Researcher: The target is a CRM domain-containing protein from Pseudomonadota: MDTSFRQSLKAQAHHLKPVVLLGAKGLTEAVIAETNIALLAHELIKVKINGAEKEDRILMANELCQQLKAELVQLIGNTAIVYRKNEEQ

The starting binder is a nanobody, numbered sequentially along its chain: QVQLQESGGGLVEAGGSLRLSCLGSGLISSLSIVGWFRQAPGKEREFVASILTINGGTNYADSVKGRFTISRDNAKNTVYLQMSSLKPEDTAVYYCAGLVGRKPTVWGQGTQVTVSS

A model of the two together, with the target as the first chain:
Amino acid sequence: MDTSFRQSLKAQAHHLKPVVLLGAKGLTEAVIAETNIALLAHELIKVKINGAEKEDRILMANELCQQLKAELVQLIGNTAIVYRKNEEQ
Amino acid sequence: QVQLQESGGGLVEAGGSLRLSCLGSGLISSLSIVGWFRQAPGKEREFVASILTINGGTNYADSVKGRFTISRDNAKNTVYLQMSSLKPEDTAVYYCAGLVGRKPTVWGQGTQVTVSS
């Protein structure tokens, strides 16, 4: 992902509210499926990752994005900004 | 539980290469993802690279992309970090970590990498 496009996604994401929440059970299959649905609907979403240490949140965000073939645009505190372009049709 | 032990750190000249190993005391494949982090003096611990157990998918910090390669050898129960084109700013203690069942898990004690100019 090129730098200018990444910066534009960060700007667009600033006003979004989280649409997926990782709760006490962490990164479950249900959360992965919910995130896939959200990406199909919106392409750019916020995912809230509650609990855990910063490094664990990084690994969870990386696992989520790698499984969904999505880009991790940014991780700020407990919020991951995730992007996946939809191929129409 | 799985415990992790890093090795392979040392002193290397700029432009050189070094291979770090992360050996598990239990099956490292029981970790859903394994990653490397590093902490330089006076700085916060930062992400370096990760490898996903189920499909081998990798992710890299921008600062190391193209220079570092993470890989896994299940037969040796080991995750590797191959570091090339090393720079003085790569000097840090490198830590291996992973998620057990997608929940917080273990850290190694770290291995020192020092890159001299």

Modeller: Every structure and every change in binding described here is predicted, not measured.

Researcher: The first trial is Ile33Leu in the binder's CDR1, where isoleucine rests against target Leu59, Asn62 and Glu63. Should it be considered a gain-of-binding variant?

Modeller: No, it is predicted to lose binding heavily. No reliable pose emerges. The two side chains are the same size, so the fit against this target helix probably depends on where they branch.

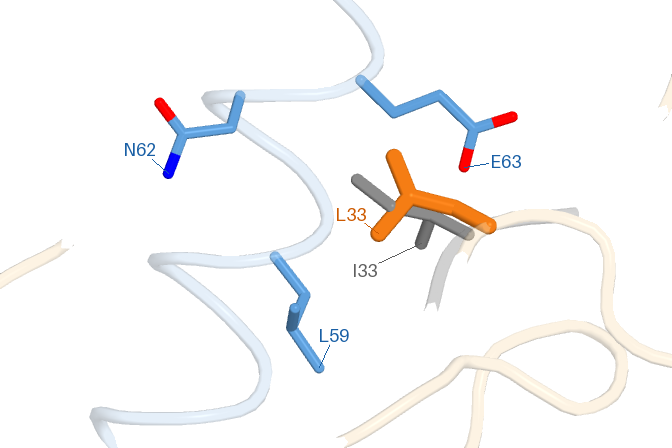
Ile33Leu, with the old side chain gray, the new one orange, and target Leu59, Asn62 and Glu63 blue. Throughout, dashed lines are the polar contacts of just the one model drawn; the discussion ignores those that don't recur across predictions.

Researcher: In CDR2, the backbone of Thr58 hydrogen-bonds to target Gln66. Does Thr58Ile impair binding?

Modeller: No, it improves predicted binding and becomes the incumbent. The backbone bond survives, as it needs no particular side chain, while binder Phe37 loses contact with target Ile58. These contacts don't explain the gain.

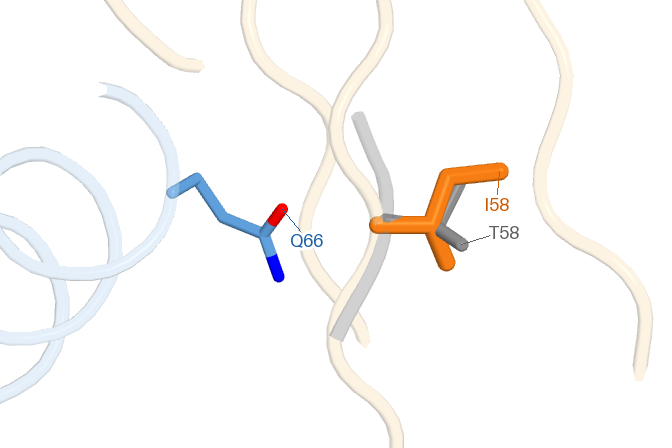
Thr58Ile beside target Gln66.

Researcher: With that swap kept, does Ile33Leu, at the contact with target Leu59, Asn62 and Glu63, give better affinity than the incumbent has?

Modeller: No, much poorer predicted affinity. Again the binder cannot be placed with confidence, so the CDR2 swap apparently does nothing to accommodate leucine.

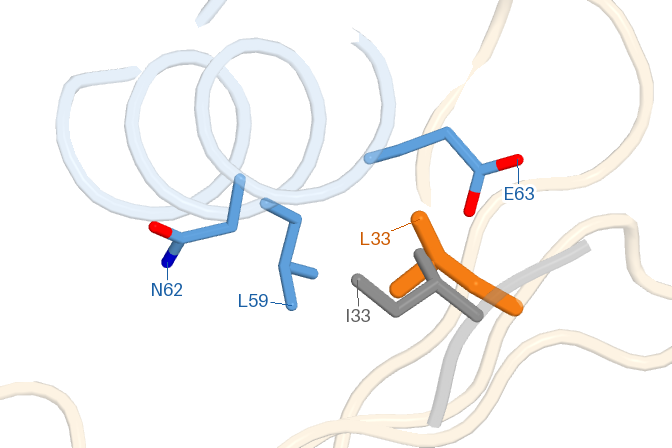
Ile33Leu with target Leu59, Asn62 and Glu63.

Researcher: Ile33Glu+Gly57Pro changes that same isoleucine and a CDR2 glycine that grazes target Gln66. Which direction does affinity move?

Modeller: Sharply downward in the prediction, with no dependable pose. Glutamate may be repelled by target Glu63, and proline may strain the loop, but their effects can't be separated.

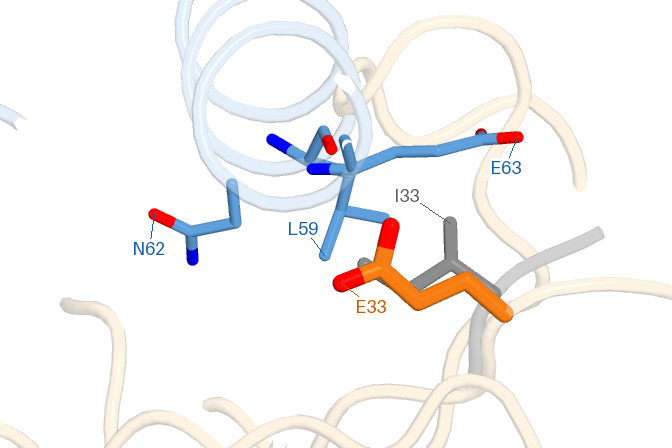
Ile33Glu, laid onto the earlier design's pose, with target Leu59, Asn62 and Glu63.

Researcher: Ile33Tyr+Arg102Lys also alters CDR3, where arginine hydrogen-bonds to the backbone of target Lys25 and lies against Lys25, Gly26 and Thr28. Would the pair be a gain or a loss?

Modeller: A large predicted loss. The binding geometry is uncertain. Tyrosine could be too bulky against the helix, and lysine lacks arginine's broad hydrogen-bonding tip; either or both may be responsible.

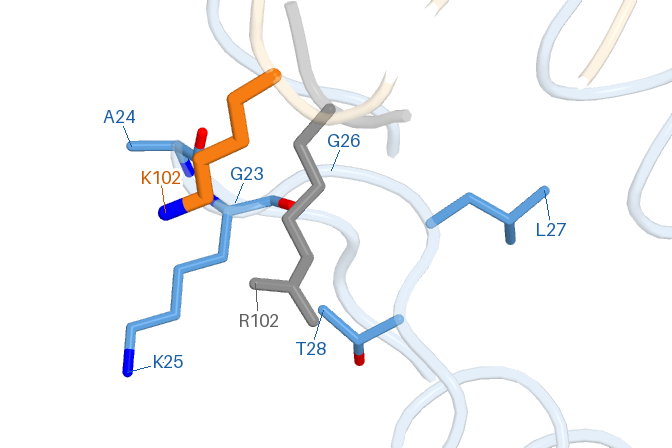
Arg102Lys, laid onto the earlier design's pose, beside the target loop from Gly23 to Thr28.

Researcher: Ser50 in CDR2 hydrogen-bonds to target Asn62. Does Ser50Ala leave binding intact?

Modeller: No, it severely impairs modelled binding, leaving no trustworthy pose. Alanine removes only the hydroxyl, which suggests that this small polar group helps anchor the binder on the helix.

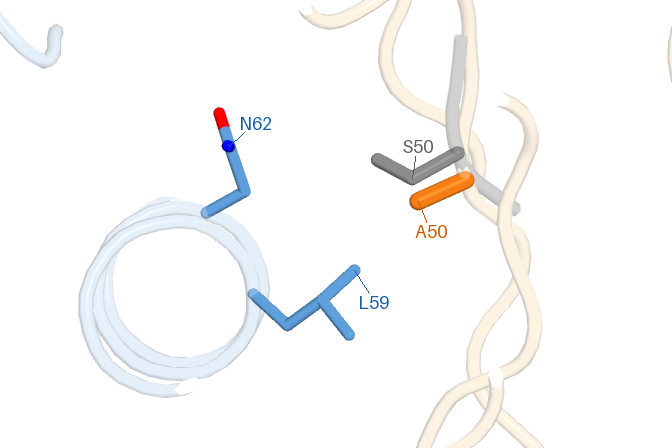
Ser50Ala with target Leu59 and Asn62.

Researcher: Lys103 in CDR3 has no lasting contact with the target. Should Lys103Arg count as a gain-of-binding variant?

Modeller: No, the predicted effect is neutral, and the incumbent keeps lysine. Arginine only brushes target Met60 and retains the positive charge, so it probably changes little.

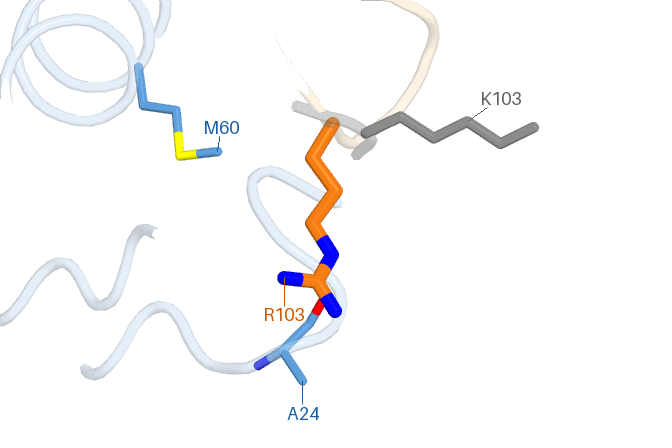
Lys103Arg with target Ala24 and Met60.

Researcher: Gly35 in CDR1 lies just within reach of target Leu59. Does Gly35Gln impair binding?

Modeller: Yes, computed binding is badly impaired. No convincing complex results. Glycine probably leaves room for the target's leucine, space that a long polar side chain would crowd.

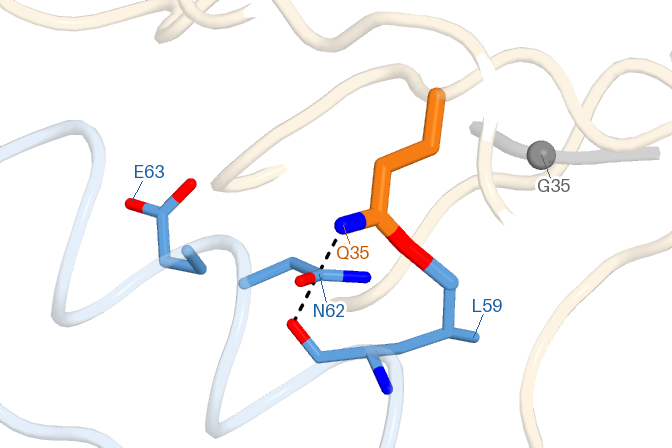
Gly35Gln with target Leu59, Asn62 and Glu63.

Researcher: In CDR3, Val100 makes no consistent target contact, while Thr105 hydrogen-bonds to target Asp56 through both backbone and side chain. Does Val100Leu+Thr105Ser give better affinity than the incumbent has?

Modeller: Yes, better predicted affinity, and both swaps are carried forward. Serine keeps a hydroxyl and the same bonds to target Asp56, and binder Leu100 finds no steady partner. The contacts neither explain the gain nor show which swap supplies it.

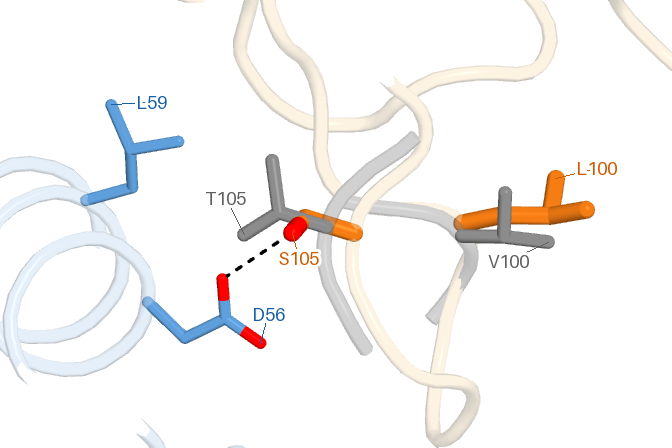
Val100Leu+Thr105Ser with target Asp56 and Leu59.

Researcher: In this new incumbent, binder Ile33 still sits against target Leu59, Asn62 and Glu63. Which way does affinity move with Ile33Leu?

Modeller: Steeply downward, by prediction. Of those partners, leucine keeps only Glu63. Binder Phe37 and Leu99 gain contacts, but the hydrogen bonds from binder Ser50 to target Asn62 and from the binder's Arg45 backbone to target Lys54 disappear. Leucine seems to disturb the wider fit in this setting.

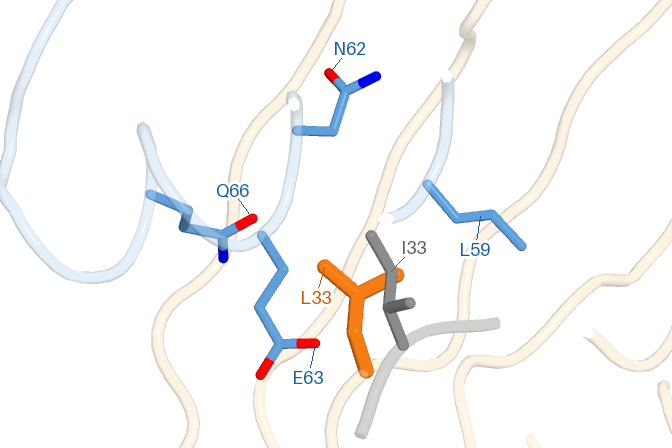
Ile33Leu with target Leu59, Asn62, Glu63 and Gln66.

Researcher: Would Ile33Leu+Lys103Arg, changing that helix contact together with the unengaged CDR3 lysine, be a gain or a loss?

Modeller: A large computed loss. Leucine again reaches only target Glu63, and arginine makes no stable contact. The binder shifts, gaining contacts with target Ile58, Asn62 and Gln66 but losing some with Lys54 and Glu55. Given the single swaps, leucine is the likelier cause.

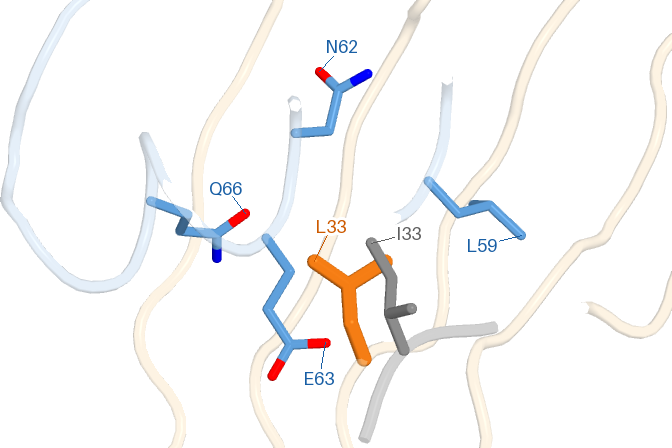
Ile33Leu near target Leu59, Asn62, Glu63 and Gln66.

Researcher: Pro104 in CDR3 only skims target Asp56. Does Pro104His leave binding intact?

Modeller: Yes, and it improves predicted binding, making this the incumbent. Histidine also just skims Asp56, but contacts elsewhere rearrange. Binder Phe37 trades target Glu55 for Ile58 and Asn62, the binder's Ser50 backbone bonds to target Gln66, and binder Ile33 lets go of target Leu59 and Asn62. Removing proline's rigid ring may let the binder settle differently along the helix.

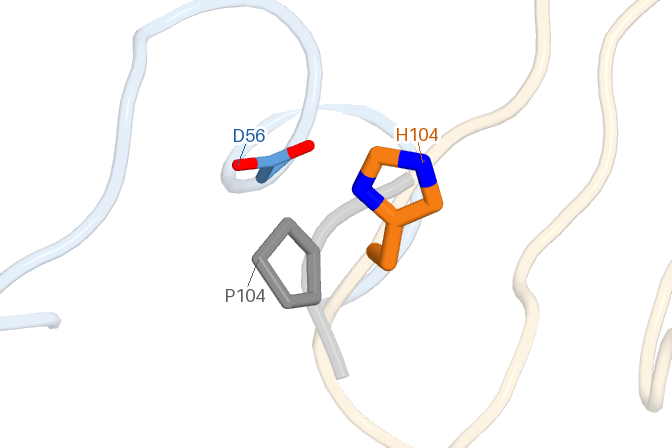
Pro104His beside target Asp56.

Researcher: Leu52 in CDR2 lies across target Glu63, Gln66 and Gln67. Should Leu52Asn be considered a gain-of-binding variant?

Modeller: No, it is expected to lose binding. Asparagine makes only glancing contact with target Glu63 and Gln66, and binder Ser50 loses its bonds to Gln66. Although these target residues have polar tips, their carbon stems probably suit a hydrophobic partner.

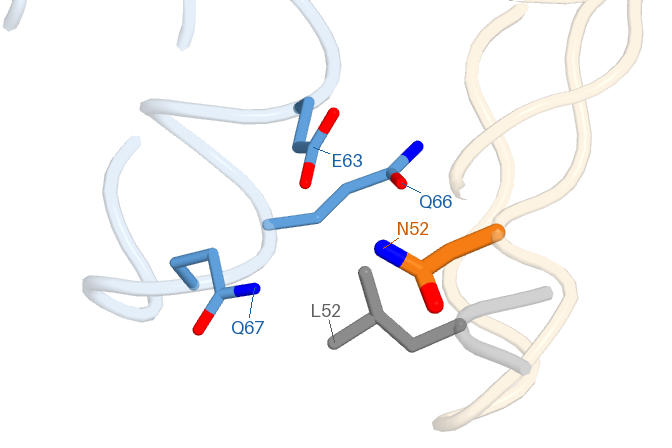
Leu52Asn with target Glu63, Gln66 and Gln67.

Researcher: Leu99 in CDR3 nestles against target Leu59 and Met60. Does Leu99Ile impair binding?

Modeller: Yes, predicted binding is greatly impaired. Isoleucine keeps target Leu59 but loses Met60, and the backbones of binder Ser50 and Gly57 lose their bonds to target Gln66. Branching nearer the backbone probably keeps it from spanning this hydrophobic patch.

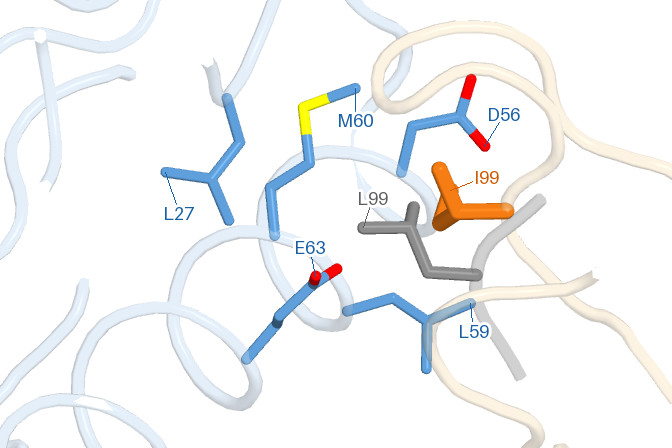
Leu99Ile with target Leu27, Asp56, Leu59, Met60 and Glu63.

Researcher: In the incumbent, binder Ile33 rests only on target Glu63. Does Ile33Leu give better affinity here?

Modeller: Yes, better predicted affinity, and it becomes the incumbent. Leucine reaches target Asn62 as well as Glu63, and binder Leu99 also picks up Glu63, though the binder's Ser50 backbone loses its bond to target Gln66. Only Pro104His separates this background from one where the same swap does very badly, so the rearrangement it brings probably creates a space that suits leucine.

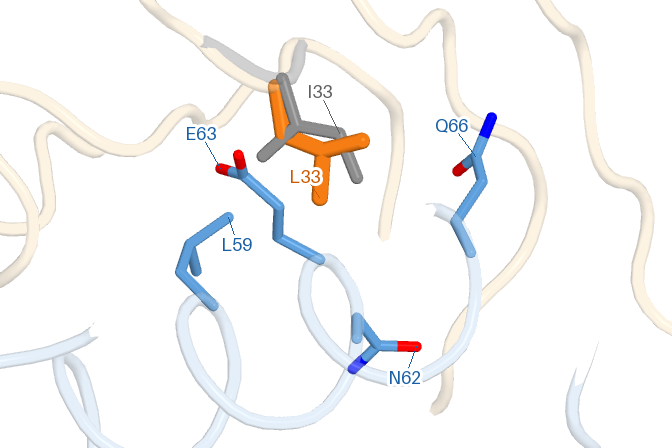
Ile33Leu alongside target Leu59, Asn62, Glu63 and Gln66.

Researcher: Binder Leu52 still covers target Glu63, Gln66 and Gln67. Which direction does affinity move with Leu52Thr?

Modeller: Far downward in the prediction. Threonine holds on to target Gln66 alone. As with asparagine, a smaller, more polar side chain seems unable to cover this stretch of helix.

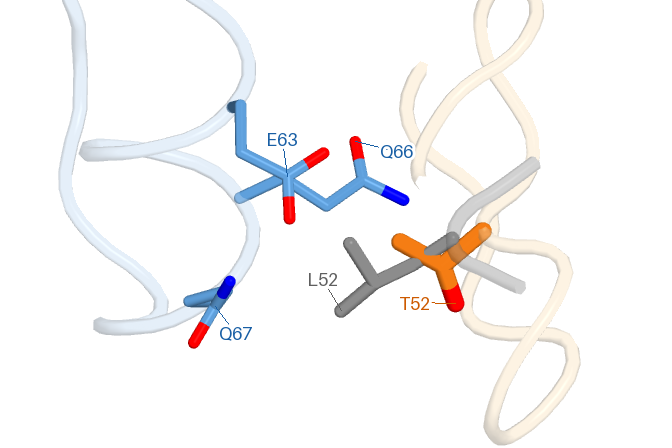
Leu52Thr with target Glu63, Gln66 and Gln67.

Researcher: Gly98 in CDR3 lightly touches target Leu59. Would Gly98Phe be a gain or a loss?

Modeller: A large predicted loss. The ring finds no steady target contact, binder Leu33 loses target Asn62, and binder Trp107 loses target Ile58. The added bulk may distort a loop that relies on glycine's small size or flexibility.

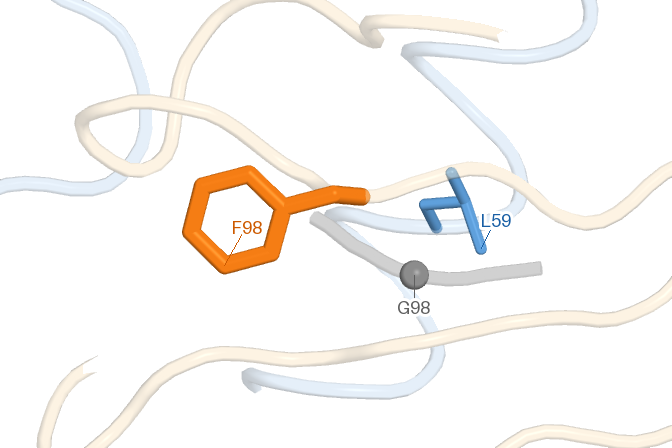
Gly98Phe beside target Leu59.

Researcher: Which design is best overall?

Modeller: The one carrying Ile33Leu+Thr58Ile+Val100Leu+Pro104His+Thr105Ser. It is predicted to bind far better than the start, with a confidently modelled interface. Its sequence is: QVQLQESGGGLVEAGGSLRLSCLGSGLISSLSLVGWFRQAPGKEREFVASILTINGGINYADSVKGRFTISRDNAKNTVYLQMSSLKPEDTAVYYCAGLLGRKHSVWGQGTQVTVSS

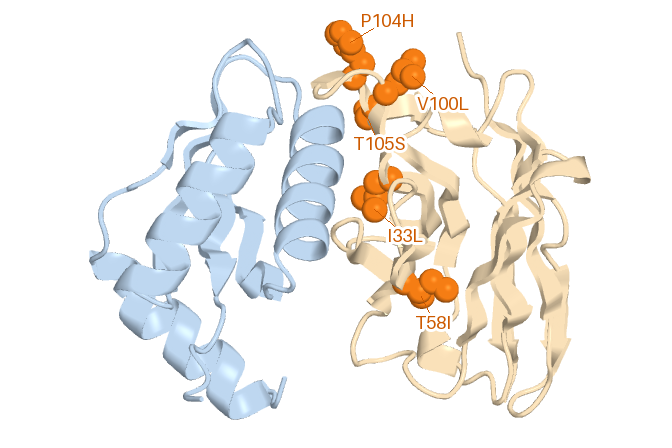
The final complex, with the target pale blue, the binder pale orange and the side chains that differ from the start as orange spheres.

Researcher: What does this target want from a binder?

Modeller: The predictions favor closely fitted hydrophobic side chains along the target helix from Lys54 to Gln67. Binder Phe37 and Trp107 cover target Ile58 and Leu59, binder Leu99 spans target Leu59, Met60 and Glu63, and binder Leu52 extends the contact to target Gln66 and Gln67. At binder position 33, they favor isoleucine alongside Pro104 but leucine alongside His104, so a rejected swap can merit another try once the interface rearranges.

Around that core, the favored design has hydroxyls at binder positions 32, 50 and 105, bonding to target Glu63, Gln66 and Asp56 respectively. Binder Glu44 forms a salt bridge with target Lys54, and binder Arg102 lies along the target loop from Gly26 to Thr28. Of these polar residues, only Ser50 is tested on its own.

In the binder, the predictions argue against removing the Ser50 hydroxyl, putting large side chains at Gly35 or Gly98, replacing Leu52 with a small polar residue, or changing Leu99 even to isoleucine.